# Mutations in a minibinder against a DUF5947 family protein

The target was a DUF5947 family protein from Solirubrobacter.

Target sequence: MPGASSGLMRLAQRSTVEREAALEHCELCGTPIPADHRHVLELATRDVKCACRPCGLLFERSDRMKLIPGDVRRVGDIDLGLPVEIVFCVRINGATKAFYPSPVGPTESLLAVDPGVELADDVEALLVNRGHAWIVGIDVCFALVGVVRTHWRGLTGGAEVRRELDTFFAGLDRRSRG

Starting binder sequence: NREEIIELLRKYQRAFRRILRNELGASDEEIERADRFFDKLIELAEATESEELTARLFMEALNAMQVIAFFKN

Computed backbone of the complex, before any changes:
Amino acid sequence: MPGASSGLMRLAQRSTVEREAALEHCELCGTPIPADHRHVLELATRDVKCACRPCGLLFERSDRMKLIPGDVRRVGDIDLGLPVEIVFCVRINGATKAFYPSPVGPTESLLAVDPGVELADDVEALLVNRGHAWIVGIDVCFALVGVVRTHWRGLTGGAEVRRELDTFFAGLDRRSRG
Amino acid sequence: NREEIIELLRKYQRAFRRILRNELGASDEEIERADRFFDKLIELAEATESEELTARLFMEALNAMQVIAFFKN
Repeated sequence: MPGASSGLMRLAQRSTVEREAALEHCELCGTPIPADHRHVLELATRDVKCACRPCGLLFERSDRMKLIPGDVRRVGDIDLGLPVEIVFCVRINGATKAFYPSPVGPTESLLAVDPGVELADDVEALLVNRGHAWIVGIDVCFALVGVVRTHWRGLTGGAEVRRELDTFFAGLDRRSRG
Repeated sequence: NREEIIELLRKYQRAFRRILRNELGASDEEIERADRFFDKLIELAEATESEELTARLFMEALNAMQVIAFFKN
């Protein structure tokens, strides 16, 4: 998913000085938006775009864009049978695709997996970390890939990426209780 | 050429098992999960007549080993 990091990562990778001065903008209409905002998936490109509330509502049922769900739901423990610790699955064109985050981007598995849960096409993912599973919007998976790419150091990843991953998944647990 | 790629998959499966056990301290269950994963890739490679798909299965094996080793270490 080469496009997975383009929208979200551009904003996350701005210089520290620019972060406090800049407002994010709706990528559909250009209006300034808060840091906590919704995203849409452009189906033709698979790009994630920042959206203001009015644009998100307009595209909730569009055939060109889909509003990405904002909720995080814990769904118990799931074993997909893959040997990697972190995997996410998305339903695309009637088929479930599985991906592993890596320092060079997500790797798609050619093996078939059964998530065992219903996923809204394109915009929902089953995210599994060491067997613990959530249903999330695909933008969460893009952010996860971004964490790995941004913080990976050296051949073994280093302690920073591990801390950032711990923080990331603790955040999912907090969001899933609300 | 497919047969050569499939033999490389088996060779890497054996080598990675040794790395998991001897260098990464993986449990018996973790090693067995990795072995089953390789078995599935090999089964797909043996079932297809496509050299391209066989090569993609090999590339997935390489990527998966890298990810497992990185996160386990």

All structures and binding outcomes described here came from prediction, and none was measured.

## Round 1: L44K and N63I

Mutating the starting binder at L44K and N63I was predicted to be advantageous. In binder helix 2, Lys44 only grazed target Leu110 and Leu111, as the leucine had. In helix 3, Ile63 took the place of asparagine against target Thr107. A nonpolar side chain may suit the threonine's methyl group better, but the contact partners were unchanged and neither mutation could be credited alone. The double mutant became the working design.

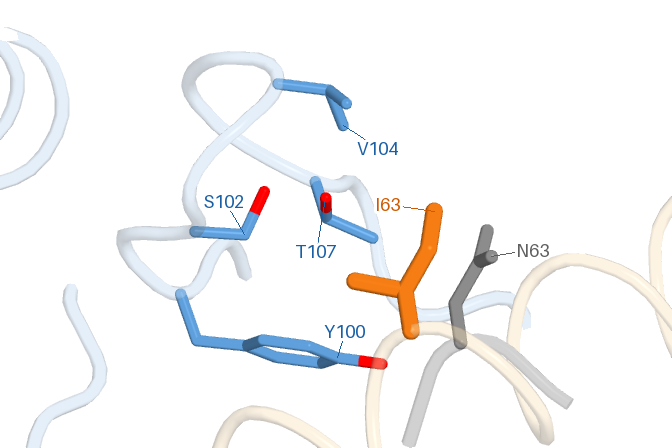
Close-up of N63I with target Tyr100, Ser102, Val104 and Thr107, showing the old side chain in gray, the new one in orange and the target's residues in blue. These views use one predicted model apiece and draw its polar contacts as dashes; a bond that most other predictions lack is treated as absent in the text.

## Round 2: K40E and Q66P

The combination of K40E and Q66P was predicted to be neutral, and the working design stayed as it was. Binder residue 40 lay against target Leu111 whether it was lysine or glutamate, suggesting that its aliphatic stem mattered more than its charge. Binder Gln66 had skimmed target Pro103, Trp152, Gly154 and Leu155, whereas proline remained loosely near Trp152 and Leu155 only. Binder Lys44 also settled against target Leu111.

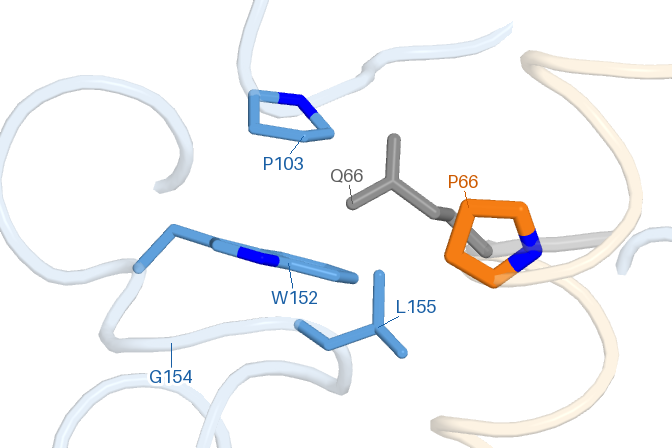
Close-up of Q66P with target Pro103, Trp152, Gly154 and Leu155.

## Round 3: E60R

With E60R, predicted binding was much weaker. Glu60, in binder helix 3, had hydrogen-bonded to target Tyr100 and Ser109 and to the backbone of Leu110. Arginine retained a backbone-mediated bond with Tyr100, bonded to the backbone of target Glu108 and leaned on Leu110, but lost the links to Ser109 and the Leu110 backbone. A carboxylate accepts hydrogen bonds from hydroxyl and amide groups, and the longer, donating arginine probably could not fill that role. The mutation was discarded.

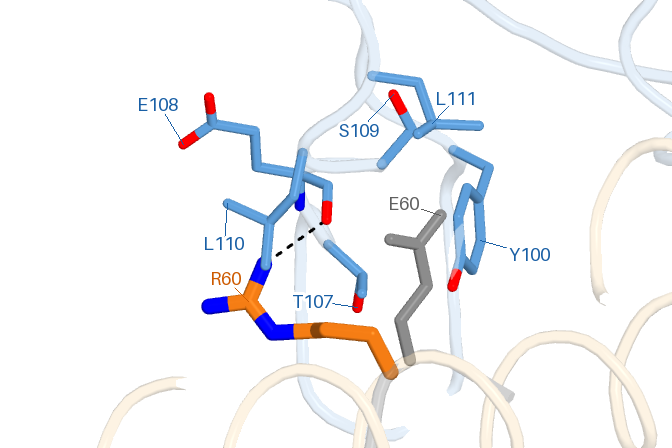
Close-up of E60R with target Tyr100, Thr107, Glu108, Ser109, Leu110 and Leu111.

## Round 4: F37I and I68W

Together, F37I and I68W were predicted to be severely damaging and were not kept. In the working design, binder Phe37 covered target Leu82, Pro83 and Leu111, while binder Ile68 met Pro83 from the neighboring helix. The mutant could not be placed reliably on the target, so its contacts could not be read. Losing the phenyl ring may have uncovered this hydrophobic patch, or tryptophan may have crowded it.

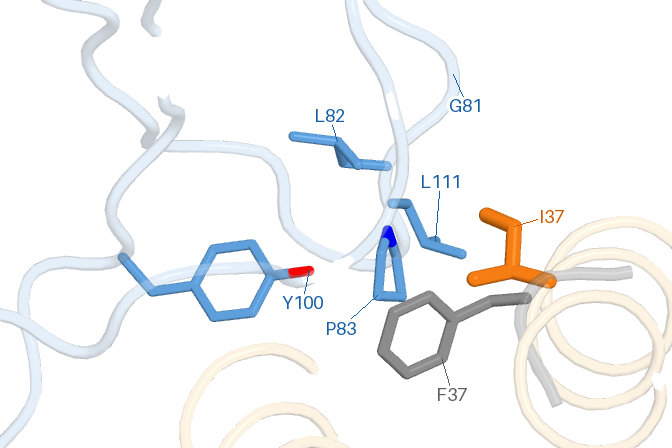
Close-up of F37I with target Gly81, Leu82, Pro83, Tyr100 and Leu111.

## Round 5: K44A and F70I

Predicted binding fell sharply with K44A and F70I, and neither was carried forward. Alanine gave up the marginal contacts of binder Lys44 with target Leu110 and Leu111. Near the end of binder helix 3, Phe70 had lain against target Trp152, Thr156, Gly157, Val161 and Arg162. Isoleucine still reached Trp152 and Val161, added Gly158 and kept a backbone hydrogen bond with Arg162, but no longer nestled against the rest. A branched side chain plausibly filled this site less well than a flat ring, although K44A may have shared in the loss.

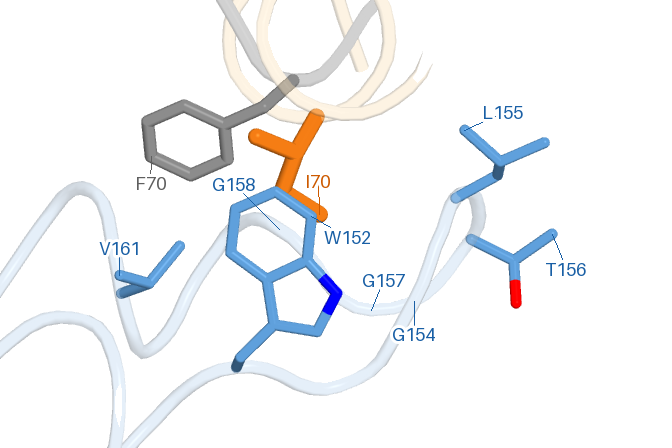
Close-up of F70I with target Trp152, Gly154, Leu155, Thr156, Gly157, Gly158 and Val161.

## Round 6: L53Y and F58L

L53Y and F58L, both in binder helix 3, were predicted to be tolerated, with essentially no change in binding. Tyrosine rested on target Leu110, which binder Leu53 had only brushed, and binder Lys44 moved against target Leu111. Binder residue 58 had no consistent contact with the target in either form. The closer fit around these target leucines brought no net benefit, and the working design was retained.

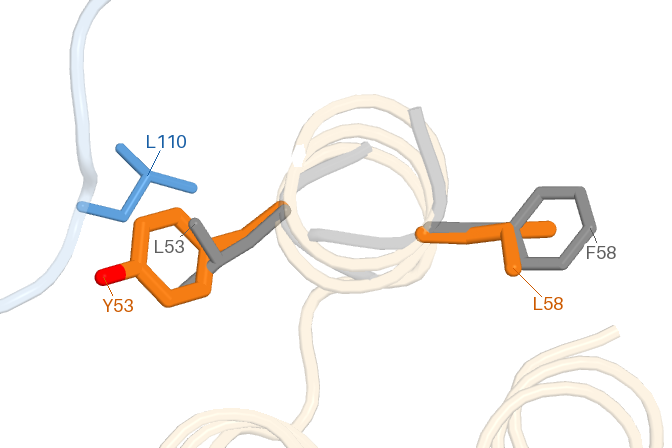
Close-up of L53Y and F58L with target Leu110.

## Round 7: R33L and E60N

The pair R33L and E60N was predicted to be strongly deleterious. Arg33, in binder helix 2, had formed a salt bridge with target Asp79 and a hydrogen bond to the Leu82 backbone. Leucine could make neither and instead lay against target Gly81 and Pro83. Binder Asn60 still bonded to target Tyr100 and reached the backbones of Glu108 and Ser109, but lost the bond to the Leu110 backbone.

New interactions, including a salt bridge from binder Arg56 to target Glu108, did not compensate. As in round 3, removing the carboxylate was a likely cost, but its effect could not be separated from the loss of Arg33. Both mutations were dropped.

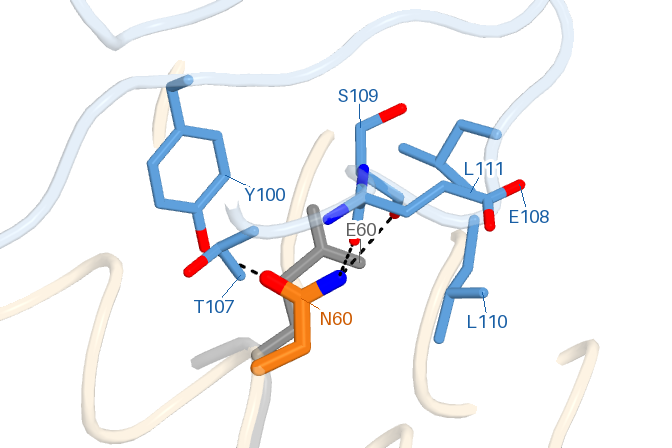
Close-up of E60N with target Tyr100, Thr107, Glu108, Ser109, Leu110 and Leu111.

## Round 8: Q66R

Q66R was predicted to be beneficial and entered the working design. The binder's new arginine made only glancing contact with target Pro103 and Trp152, both of which glutamine had also approached. Nearby, binder Phe70 gained contact with target Gly158, and binder Phe71 shifted from target Glu85 to Val161. The long side chain may have helped seat the end of helix 3, but its own contacts did not explain the gain.

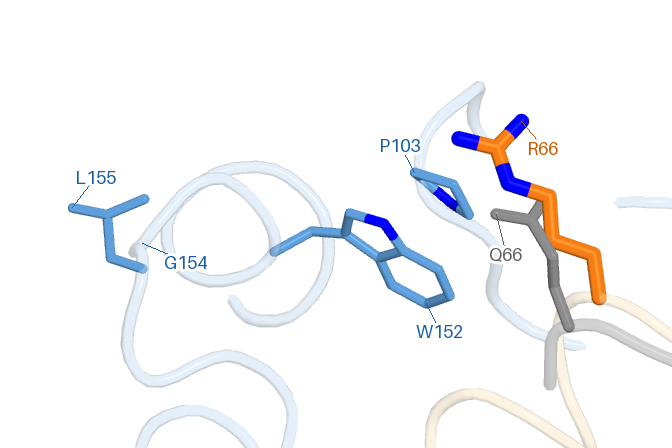
Close-up of Q66R with target Pro103, Trp152, Gly154 and Leu155.

## Round 9: A34V

Predicted binding was about the same with A34V, which was not adopted. Alanine and valine at this position in binder helix 2 both sat at the fringe of target Pro83. There appeared to be room for a slightly larger side chain, but no useful contact came of it.

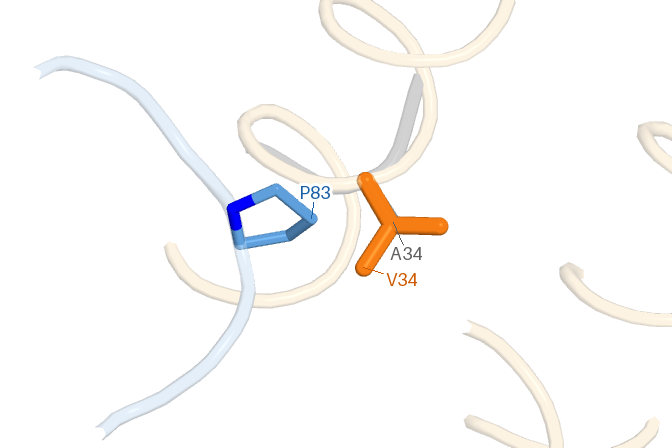
Close-up of A34V with target Pro83.

## Round 10: I63Y and F70M

Introducing I63Y and F70M was predicted to be highly damaging, so the working design was unchanged. Binder residue 63 moved from target Thr107 to Tyr100 and Ser102, while binder Val67 lost its contact with Ser102. Binder Met70 kept target Trp152 and Gly157 but exchanged Gly158 and Val161 for Thr156 and Arg162. Binder Phe71 also left target Val161 and Leu165 for Glu85 and Ile86. The bulky tyrosine may have displaced the helix, or flexible methionine may have been a poor substitute for the ring.

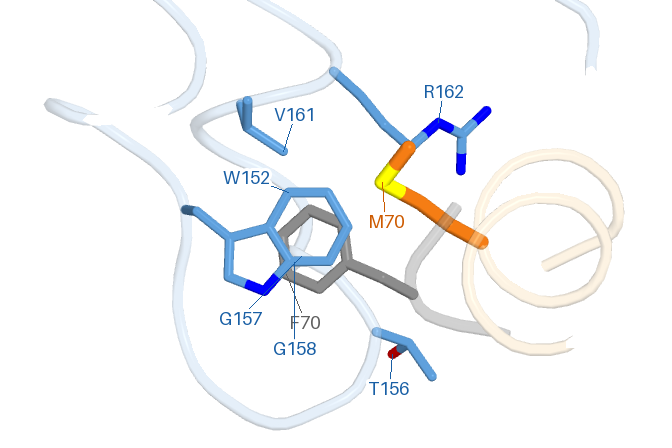
Close-up of F70M with target Trp152, Thr156, Gly157, Gly158, Val161 and Arg162.

## Round 11: A34W

A34W made predicted binding far weaker and was set aside. Tryptophan pressed against target Pro83 and Val84, a more extensive contact than binder Ala34 had made. However, binder Ile68 lost target Pro83, binder Val67 lost target Ser102, and binder Phe70 shifted within its site. Since valine had been tolerated here, the likely problem was size, with the indole ring taking space that helix 3 needed.

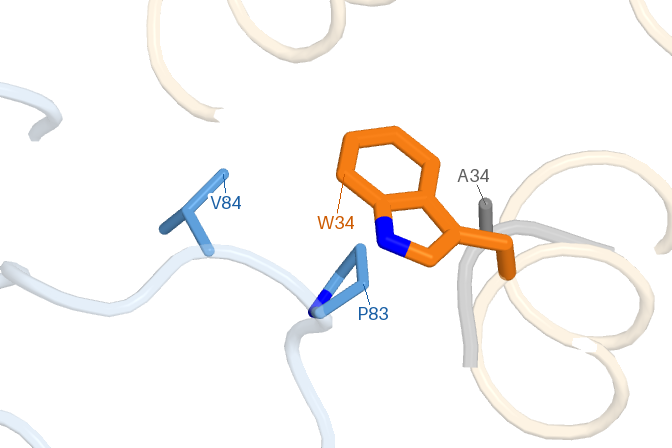
Close-up of A34W with target Pro83 and Val84.

## Round 12: F71D

With F71D, predicted binding was stronger, and the mutation joined the working design. Binder Phe71 had contacted target Val161 and Leu165 and made a backbone hydrogen bond with Arg162. Aspartate instead lay against target Glu85 and hydrogen-bonded to its backbone, despite the closeness of their negative charges.

Elsewhere, binder Lys44 came to rest on target Leu110, binder Ile63 reached target Val104, and binder Glu60 added a backbone-mediated bond with target Tyr100. The new bond to Glu85 and a better-seated helix may together have outweighed the repulsion and the lost hydrophobic contact.

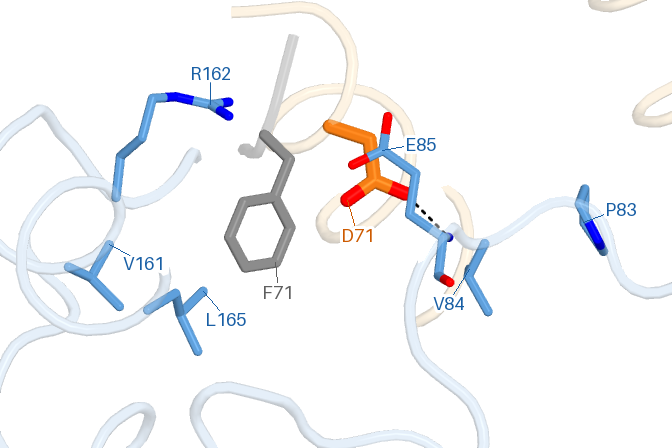
Close-up of F71D with target Pro83, Val84, Glu85, Val161, Arg162 and Leu165.

## Round 13: R2K

The mutation R2K was predicted to be neutral. Residue 2, at the start of binder helix 1, did not consistently reach the target as either arginine or lysine, and the exchange preserved its charge. The working design kept Arg2.

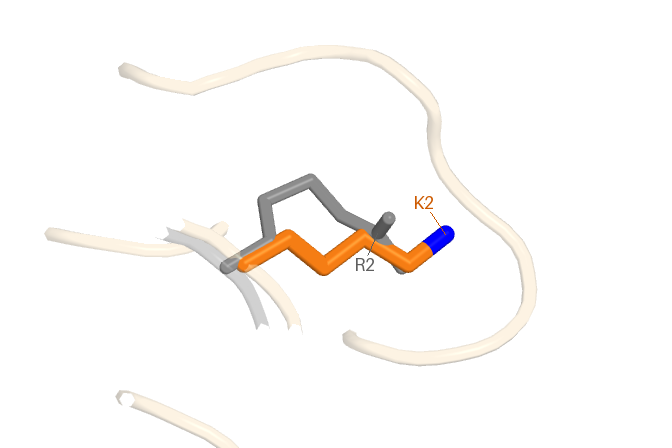
Close-up of R2K, with no target residue near enough to be drawn.

## Round 14: L53E and L57F

L53E combined with L57F was predicted to be deleterious and was not retained. Binder Leu53 and Leu57 had both rested against target Leu110. Phe57 maintained that contact, but Glu53 did not. Binder Lys44 also lost target Leu110, and binder Asn73 lost a hydrogen bond to target Thr156. Given that tyrosine had been tolerated at position 53, a charged group may have stripped nonpolar cover from Leu110, although crowding by Phe57 could not be excluded.

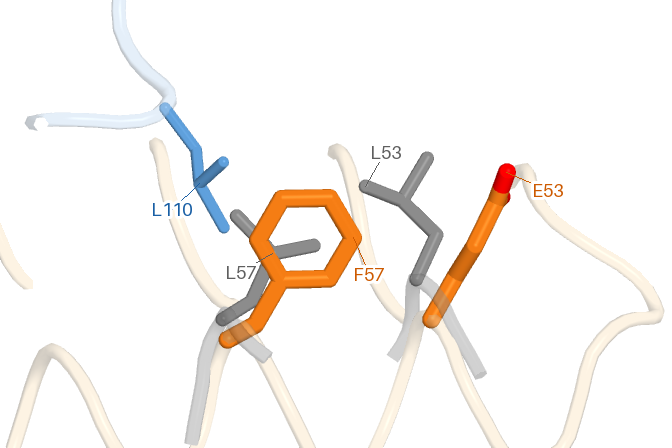
Close-up of L57F and L53E with target Leu110.

## Round 15: K44V

Predicted binding was weaker with K44V, so lysine stayed. Binder Lys44 had lain against target Leu110, whereas valine only skimmed Leu111. Farther away, binder Arg33 lost contact with target Gly81, and binder Arg66 lost both target Pro103 and a hydrogen bond to the Gly154 backbone. Reach probably mattered more than hydrophobicity here, which was also consistent with the contact lost by alanine in round 5.

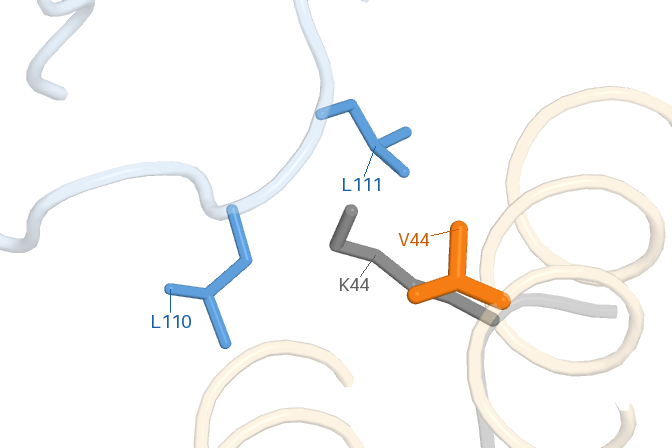
Close-up of K44V with target Leu110 and Leu111.

## The final design

The best design was the one reached in round 12, carrying L44K, N63I, Q66R and F71D. Its predicted binding was much stronger than that of the starting binder, and its interface was modelled with confidence.

Final binder sequence: NREEIIELLRKYQRAFRRILRNELGASDEEIERADRFFDKLIEKAEATESEELTARLFMEALIAMRVIAFDKN

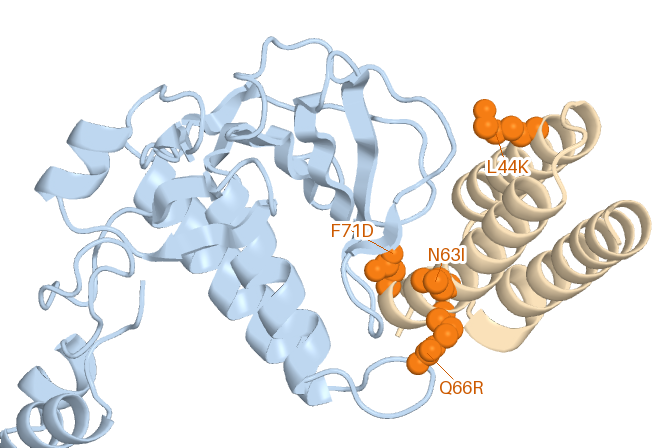
The final complex, with the target in pale blue, the binder in pale orange and the side chains that differ from the start as orange spheres.

## What the predictions favored

The predictions favored a binder whose helices 2 and 3 combined polar anchors with close nonpolar packing. The clearest anchor was binder Glu60, whose carboxylate suited target Tyr100, Ser109 and the Leu110 backbone. Binder Arg33 paired with target Asp79, although it was never mutated alone. Arginine was favored at binder position 66, where it ultimately bonded to the backbones of target Gly154 and Leu155. Aspartate was preferred to phenylalanine at binder position 71, beside the backbone of target Glu85.

The favored designs kept aromatic rings at binder position 37, over target Leu82, Pro83 and Leu111, and at position 70, between target Trp152 and Val161. Isoleucine at binder position 63 met target Val104 and Thr107, and at position 68 met target Pro83. The evidence for these residues came only from paired mutations. Target Leu110 was best covered by the long stem of binder Lys44 and by nonpolar residues at binder positions 53 and 57.

The predictions argued against a bulky residue at binder position 34, a short one at 44 and a reversed charge at 60. Less certainly, they also disfavored a charge at 53, large rings at 63 or 68, and removal of the rings at 37 or 70.